# Fitting a nanobody to the helical face of YoeB

The site on the endoribonuclease YoeB from Actinomycetes posed a mixed chemical problem. Its helices and adjoining loops presented tryptophans and leucines alongside glutamines and charged side chains. A binder had to cover the oily surfaces while offering partners to any polar groups it took out of water.

Target sequence: MARGNHGVGSRSHPLPTARSRPTPGPWDENAWDDYLWWQAQDRKVLRRINTLLTDIQRNGNDGIGKPEALKHDFAGYWSRRITDEHRLVYKIHANEIRVAACRYHYG

Starting nanobody sequence: QVQLQESGGGLVQPGGSLRLSCAASGSIFSNGASGWYRQVPGKERELVATITSSGRTFFADSARGRFTISRGNAKNTVYLQMNNLKPEDTAVYYCWSGNRRYWLLYTWGQGTQVTVSS

Computed backbone of the complex, before any changes:
Amino acid sequence: MARGNHGVGSRSHPLPTARSRPTPGPWDENAWDDYLWWQAQDRKVLRRINTLLTDIQRNGNDGIGKPEALKHDFAGYWSRRITDEHRLVYKIHANEIRVAACRYHYG
Amino acid sequence: QVQLQESGGGLVQPGGSLRLSCAASGSIFSNGASGWYRQVPGKERELVATITSSGRTFFADSARGRFTISRGNAKNTVYLQMNNLKPEDTAVYYCWSGNRRYWLLYTWGQGTQVTVSS
């Protein structure tokens, strides 16, 4: 189950450290459908995806799951391994994590 | 802020049917999904069914073939038709809604009890 928490406390100005972490952003429509498909089909995979997203929030492009910068039409995108067959493809842009894929091996 | 309210739960004999409804106080389907989870006391919530803004549906194995999910976007509602109910379907059923732009901000209803017992 996903939760929409970004931290605690109230503030009238930016916290010195809160702006350094990217926040969850939009999913590609097909990627979102695949995430919902995983939600119905395989809780282990869903939990792995959620773990990778949390790691990206904390560590950016330097974390678990063998982060790899993608090339060509996907320049600026990165991948993390979900399983041997599946990758989480994402981009950190405008301080948001934007998800392009979470099923299959590149597209 | 969107609020969700479930209805249609109750007591039914094995083999019976129930139709659950989830009414939203505002638009819930423009770029997202909605559906149903259920929870037996002492256990984690488990997915039952999902319907996306494009109308795709996904079902947990326990529900596939017995349940259908549909929506009425103009009415801001989602429905779960449950057929051939079994005692194992006894749970509190929760409606949920999510948006792919704000997916960490899932909205949940208060739940409706479904009891399948002779």

All structures and outcomes here were computed, not measured, and real binding may differ. A script chose the changes, and each trial was compared with the best design up to that point, the working design. Residues are numbered sequentially along each chain, not by an antibody scheme.

## 1. F58Y+R101H+L104F

Swapped into the starting design, F58Y+R101H+L104F left predicted binding about the same. In the binder's CDR2, Tyr58 kept the phenylalanine's packing against target Leu36 and Trp37 and also reached Ala40. In CDR3, His101 settled on target Pro26, which the arginine had only grazed, and residue 104 traded target Pro24 for Leu53. Binder Arg56 lost its packing on target Asp33. The contacts shifted without a net benefit, and none of the changes was kept.

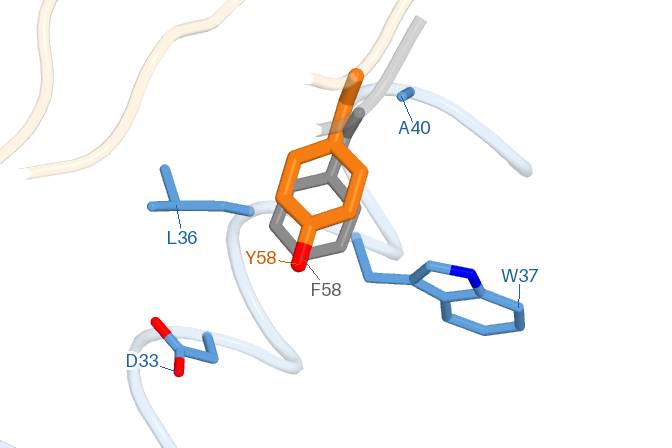
F58Y, with the old side chain in gray, the new one in orange, and target Asp33, Leu36, Trp37 and Ala40 in blue. These views use one predicted model apiece and draw its polar contacts as dashes; only those that persist from model to model count as bonds in the text.

## 2. Y106I

With Y106I, the modelled complex seemed far more loosely bound. Tyr106, in the binder's CDR3, had hydrogen-bonded to Gln39 on a target helix. Isoleucine is shorter and has no polar group to offer that amide. The variant could not be placed reliably, so I could only infer that the tyrosine's hydroxyl, held out on a rigid ring, mattered. Tyr106 stayed.

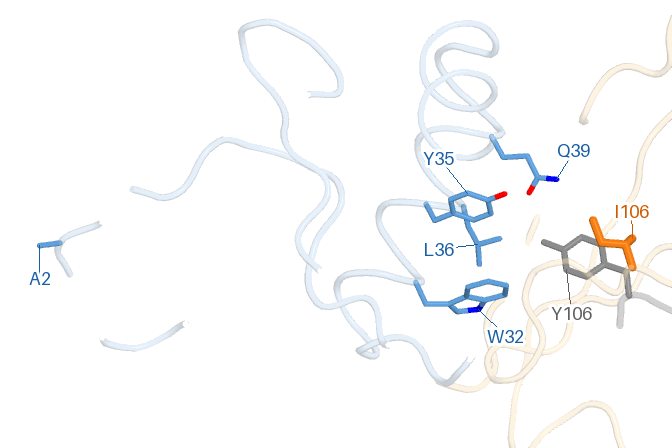
Y106I, shown with target Trp32, Tyr35, Leu36 and Gln39.

## 3. F58W

The change F58W was predicted to destabilize binding. The binder's Phe58 had lain against target Leu36 and Trp37, whereas the tryptophan variant gave no trustworthy binding geometry. Since tyrosine had been tolerated in trial 1, the spot probably suited a six-membered ring better than the broader indole. The change was dropped.

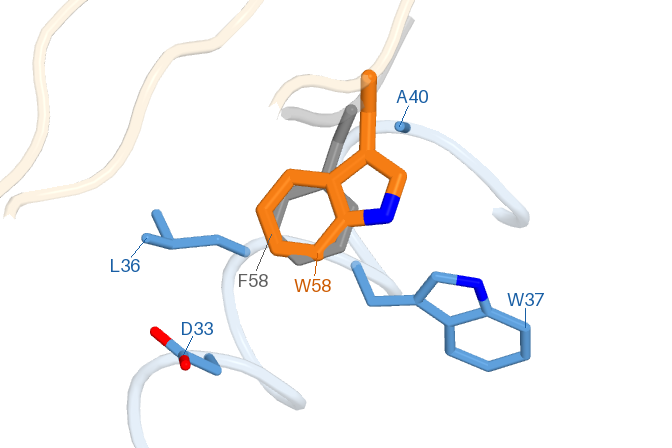
F58W, shown with target Asp33, Leu36, Trp37 and Ala40.

## 4. G98L

For G98L, the predicted outcome was a gain of affinity. Gly98 in the binder's CDR3 had scarcely reached target Trp32. Leucine packed against it, plausibly filling a gap beside the indole with nonpolar surface.

The surroundings adjusted too. Binder Thr50 gained a hydrogen bond to target Gln39, and binder Thr52 came against target Leu36. Binder Arg56 lost its packing on target Asp33, while binder Arg100 rearranged its hydrogen bonding to target Trp27. G98L entered the working design.

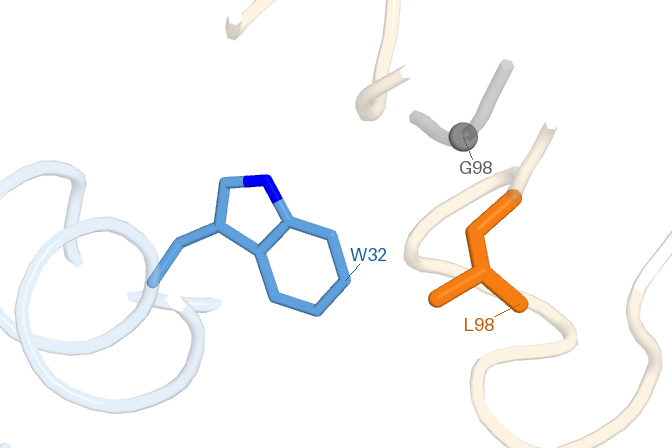
G98L, shown with target Trp32.

## 5. W103I

Judged against the working design, W103I made no appreciable difference to predicted binding. Trp103 in the binder's CDR3 had spread across target Pro24, Trp27, Trp32, Tyr35, Asn50 and Leu53. Isoleucine retained only the aromatic partners, suggesting that these supplied most of what the position was worth. Trp103 was retained.

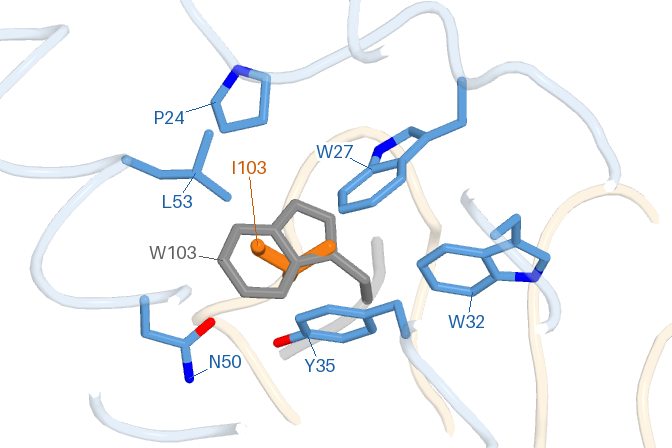
W103I, shown with target Pro24, Trp27, Trp32, Tyr35, Asn50 and Leu53.

## 6. T52E+R100W+Y106Q

Introduced together, T52E+R100W+Y106Q severely impaired predicted binding. Binder Thr52 had rested on target Leu36, and binder Tyr106 had bonded to target Gln39. Binder Arg100 had lain along target Trp27 and Trp32, with a backbone hydrogen bond to the former and a salt bridge to Glu29.

No dependable complex emerged. A charge beside the leucine, a bulky ring at 100 or the loss of the tyrosine could each have hurt, though only the last had a precedent, in trial 2. All were discarded.

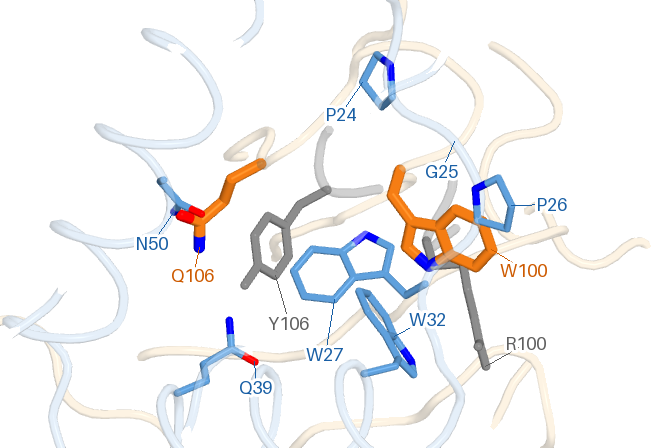
R100W+Y106Q, with target residues including Trp27, Trp32 and Gln39.

## 7. R100P

With R100P, the modelled complex seemed about as tightly bound as before. Proline gave up the salt bridge to target Glu29 but preserved the backbone hydrogen bond to Trp27 and the packing on Trp27 and Trp32. Binder Arg101 also came against target Gly25. I took this to mean that backbone and aliphatic surface counted for more than charge at position 100. The change was not adopted.

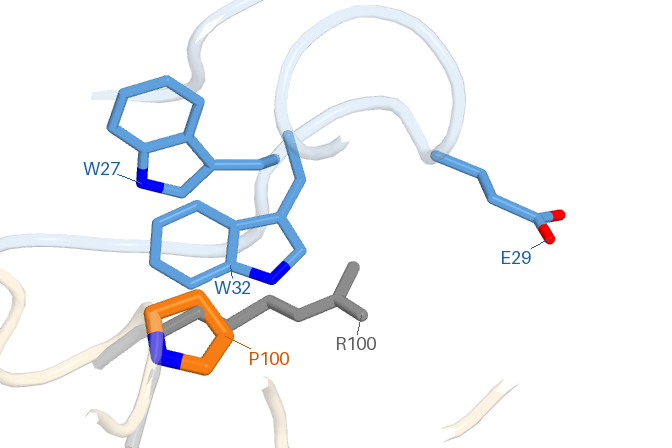
R100P, shown with target Trp27, Glu29 and Trp32.

## 8. S54R+F58H+Y106R

The combination S54R+F58H+Y106R was computed to be strongly destabilizing for binding. In the binder's CDR2, Arg54 formed a salt bridge with target Glu29, which the serine had only brushed. Binder Arg106 still hydrogen-bonded to target Gln39. Binder His58, however, held only target Leu36, losing the phenylalanine's contacts with Asp33 and Trp37.

The smaller, more polar ring may have been costly, as may the exchange of tyrosine for a flexible cation, but the trial could not separate them. The working design stood.

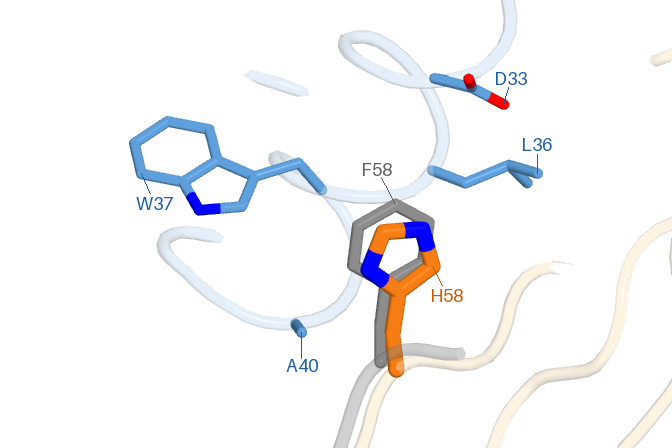
F58H, shown with target Asp33, Leu36, Trp37 and Ala40.

## 9. T50E

For T50E, the prediction was a large loss of affinity. Thr50 in the binder's CDR2 had served both chemistries of the site, packing on target Leu36 and hydrogen-bonding to Gln39. The variant found no convincing placement, perhaps because a longer, charged side chain could neither fit there nor stay solvated. Thr50 was kept.

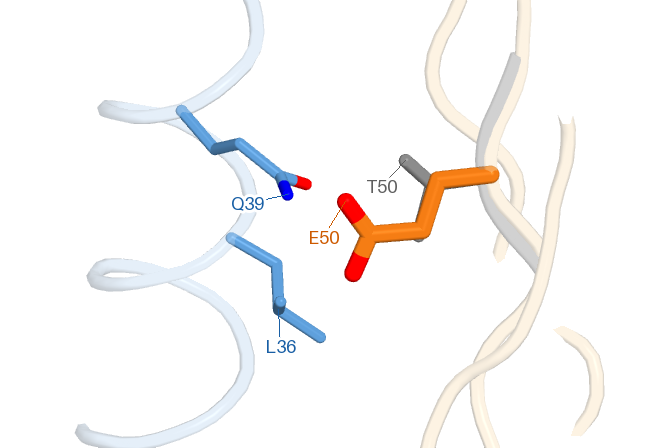
T50E laid onto the earlier design's pose, with target Leu36 and Gln39.

## 10. T52S

Relative to the working design, T52S conferred improved predicted binding. Removing a methyl group from this CDR2 residue reduced its packing on target Leu36 to glancing contact with Leu36 and Asp33. Meanwhile, binder Arg56 regained its packing on target Asp33. The smaller residue may have let the loop settle more comfortably, since its own contacts did not explain the gain. T52S was carried forward.

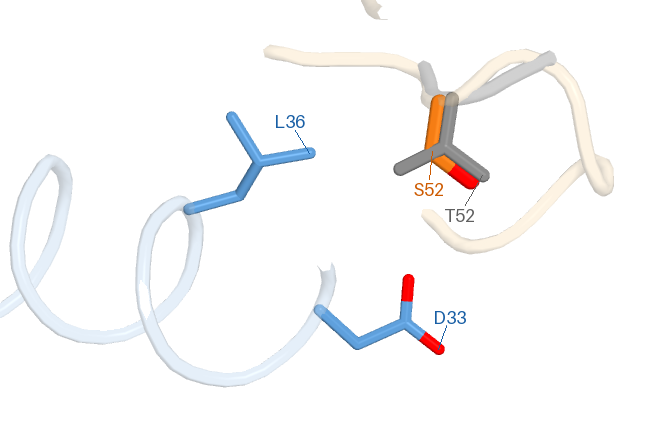
T52S, shown with target Asp33 and Leu36.

## 11. G32Y+Y102D+L105A

Placed in the working design, G32Y+Y102D+L105A impaired predicted binding. Gly32 in the binder's CDR1 had made a backbone hydrogen bond to target Trp32, whereas tyrosine made no lasting contact. In CDR3, neither Tyr102 nor Leu105 had engaged the target consistently. Asp102 merely skimmed target Pro24, and binder Ala105 remained uninvolved.

Binder Trp103 also lost its packing on target Trp32. A poorer hold on that indole was a plausible cause, although no single change could be blamed. None was kept.

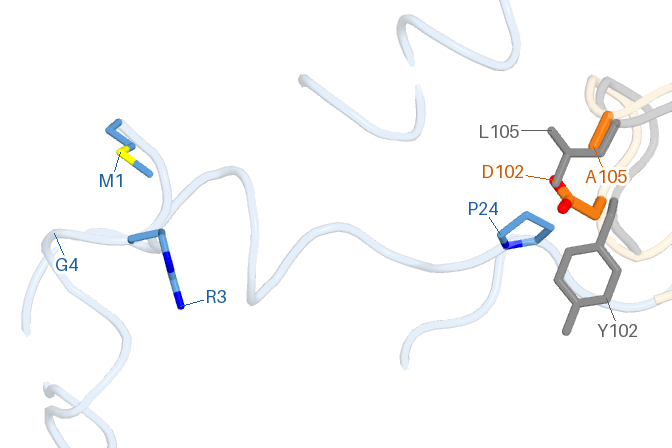
Y102D+L105A, shown with target Met1, Arg3, Gly4 and Pro24.

## 12. W96Y+R100K+W103I

With W96Y+R100K+W103I, the modelled complex seemed more tightly bound. At the base of the binder's CDR3, Trp96 had simply leaned on target Gln39. Tyr96 hydrogen-bonded to it, and so now did the binder's framework Tyr37. A glutamine amide both donates and accepts hydrogen bonds, making hydroxyls natural partners.

Binder Lys100 kept the backbone bond to target Trp27 and the packing on Trp27 and Trp32, but lost the Glu29 salt bridge. Binder Ile103 covered target Trp27, Trp32 and Tyr35 while releasing Pro24 and Leu53, and binder Arg101 gained a hydrogen bond to the target's Pro24 backbone. Since W103I alone had been neutral, I suspected the bonding around Gln39, but W96Y was never isolated. All three changes joined the working design.

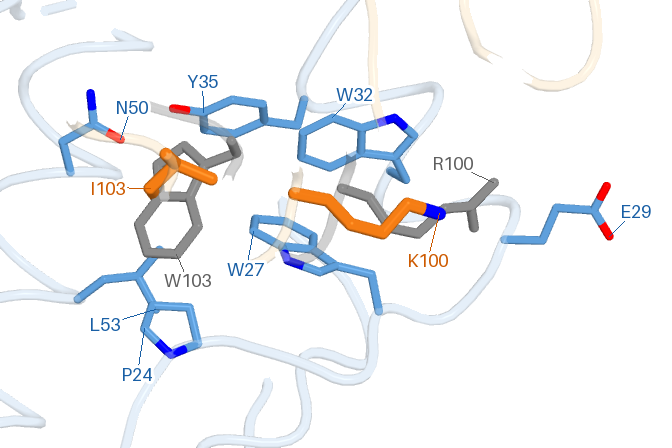
W103I+R100K, with target residues including Trp27, Glu29, Trp32 and Tyr35.

## 13. Y102E

The change Y102E was predicted to be neutral for binding. Neither tyrosine nor glutamate at this CDR3 position made persistent contact with the target, which probably explained why so large a chemical difference mattered so little. Tyr102 remained in the working design.

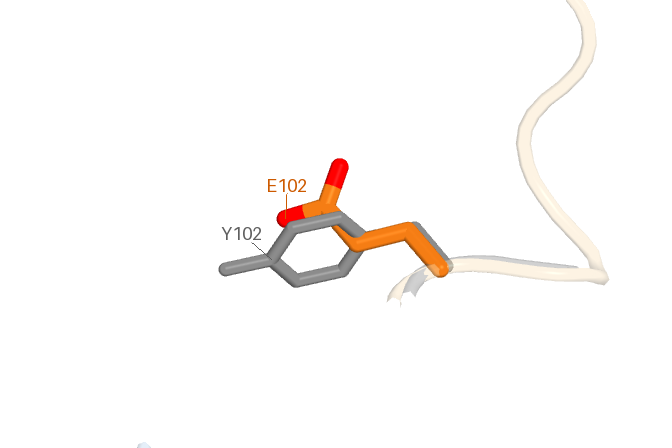
Y102E, with no target residue close enough to be drawn.

## 14. R56Y+F59L+I103L

For R56Y+F59L+I103L, the expected result was a loss of affinity. Binder Tyr56 still lay against target Asp33 but could not reproduce the arginine's salt bridge. Binder Leu59 lost the backbone hydrogen bond that Phe59 had made to target Gln41, and the framework's Glu44 lost its salt bridge to target Arg47. Binder Leu103 kept the isoleucine's aromatic partners and added target Pro24. The polar losses seemed the likelier cause, and the set was rejected.

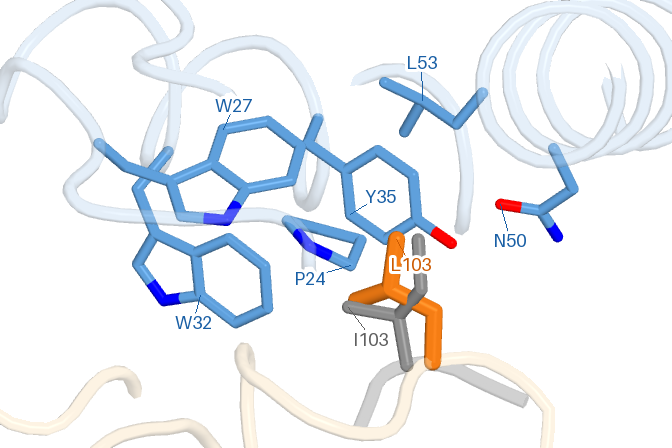
I103L, with target residues including Pro24, Trp27, Trp32 and Tyr35.

## 15. S54G

Compared with the working design, S54G conferred essentially no change in predicted binding. Ser54 in the binder's CDR2 had no stable target partner, and glycine found none either. The loop apparently tolerated the added flexibility, but the serine was left in place.

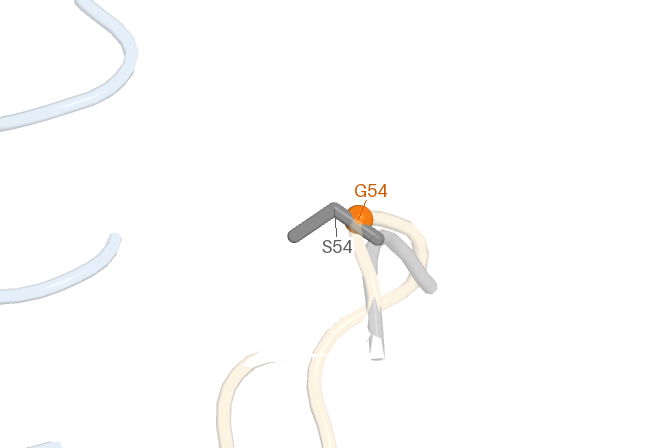
S54G, with no target residue near enough to be shown.

## 16. G32D

Swapped into the working design, G32D did not appreciably alter predicted binding. Binder Asp32 preserved the backbone hydrogen bond to target Trp32 and added some packing against it. Glycine therefore did not appear essential, although the bulkier tyrosine of trial 11 had been accompanied by loss of that bond. The change was not taken up.

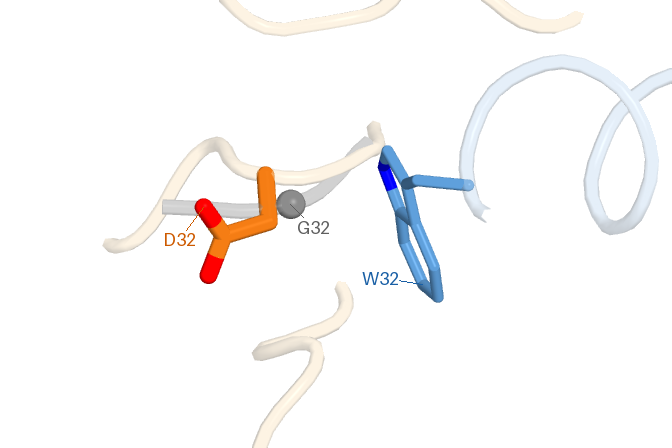
G32D, shown with target Trp32.

## The final design and what the target wanted

The best design came from trial 12 and carried T52S+W96Y+G98L+R100K+W103I. It was predicted to bind far better than the starting nanobody, with a confidently modelled interface.

Final nanobody sequence: QVQLQESGGGLVQPGGSLRLSCAASGSIFSNGASGWYRQVPGKERELVATISSSGRTFFADSARGRFTISRGNAKNTVYLQMNNLKPEDTAVYYCYSLNKRYILLYTWGQGTQVTVSS

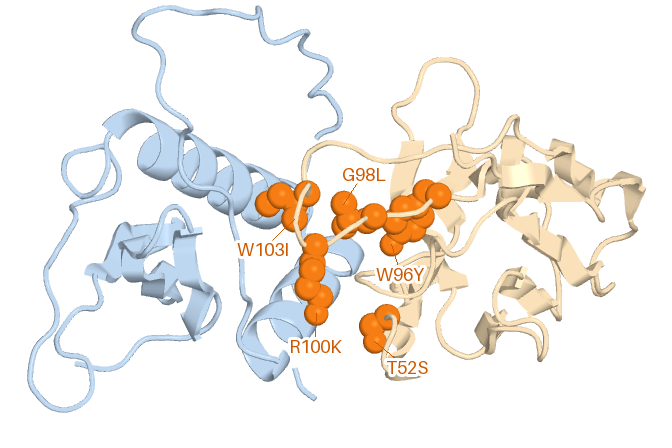
The whole final complex, with the target in pale blue, the binder in pale orange and the side chains that differ from the start as orange spheres.

The predictions favored aliphatic cover for the target's aromatic patch of Trp27, Trp32 and Tyr35. Binder Leu98, Lys100 and Ile103 supplied it, supported by backbone hydrogen bonds from binder positions 32 and 100. Neither a charge at 100 nor a large ring at 103 appeared necessary. Around target Gln39, they favored hydrogen bonds from the binder's Tyr37, Tyr96 and Tyr106.

Along target Asp33, Leu36 and Trp37, the preferred binder had small hydroxyl residues at 50 and 52, a salt-bridging arginine at 56 and a six-membered aromatic ring at 58. At the edges, the backbone of binder Phe59 bonded to target Gln41, binder Glu44 paired with target Arg43 and Arg47, and binder Arg101 paired with target Glu96.

On the binder, the predictions argued against replacing Tyr106, putting glutamate at 50 or enlarging 58 to tryptophan. Less certainly, because the changes came in groups, they also disfavored designs with glutamate at 52, histidine at 58, tyrosine at 32 or replacements for Arg56 and Phe59.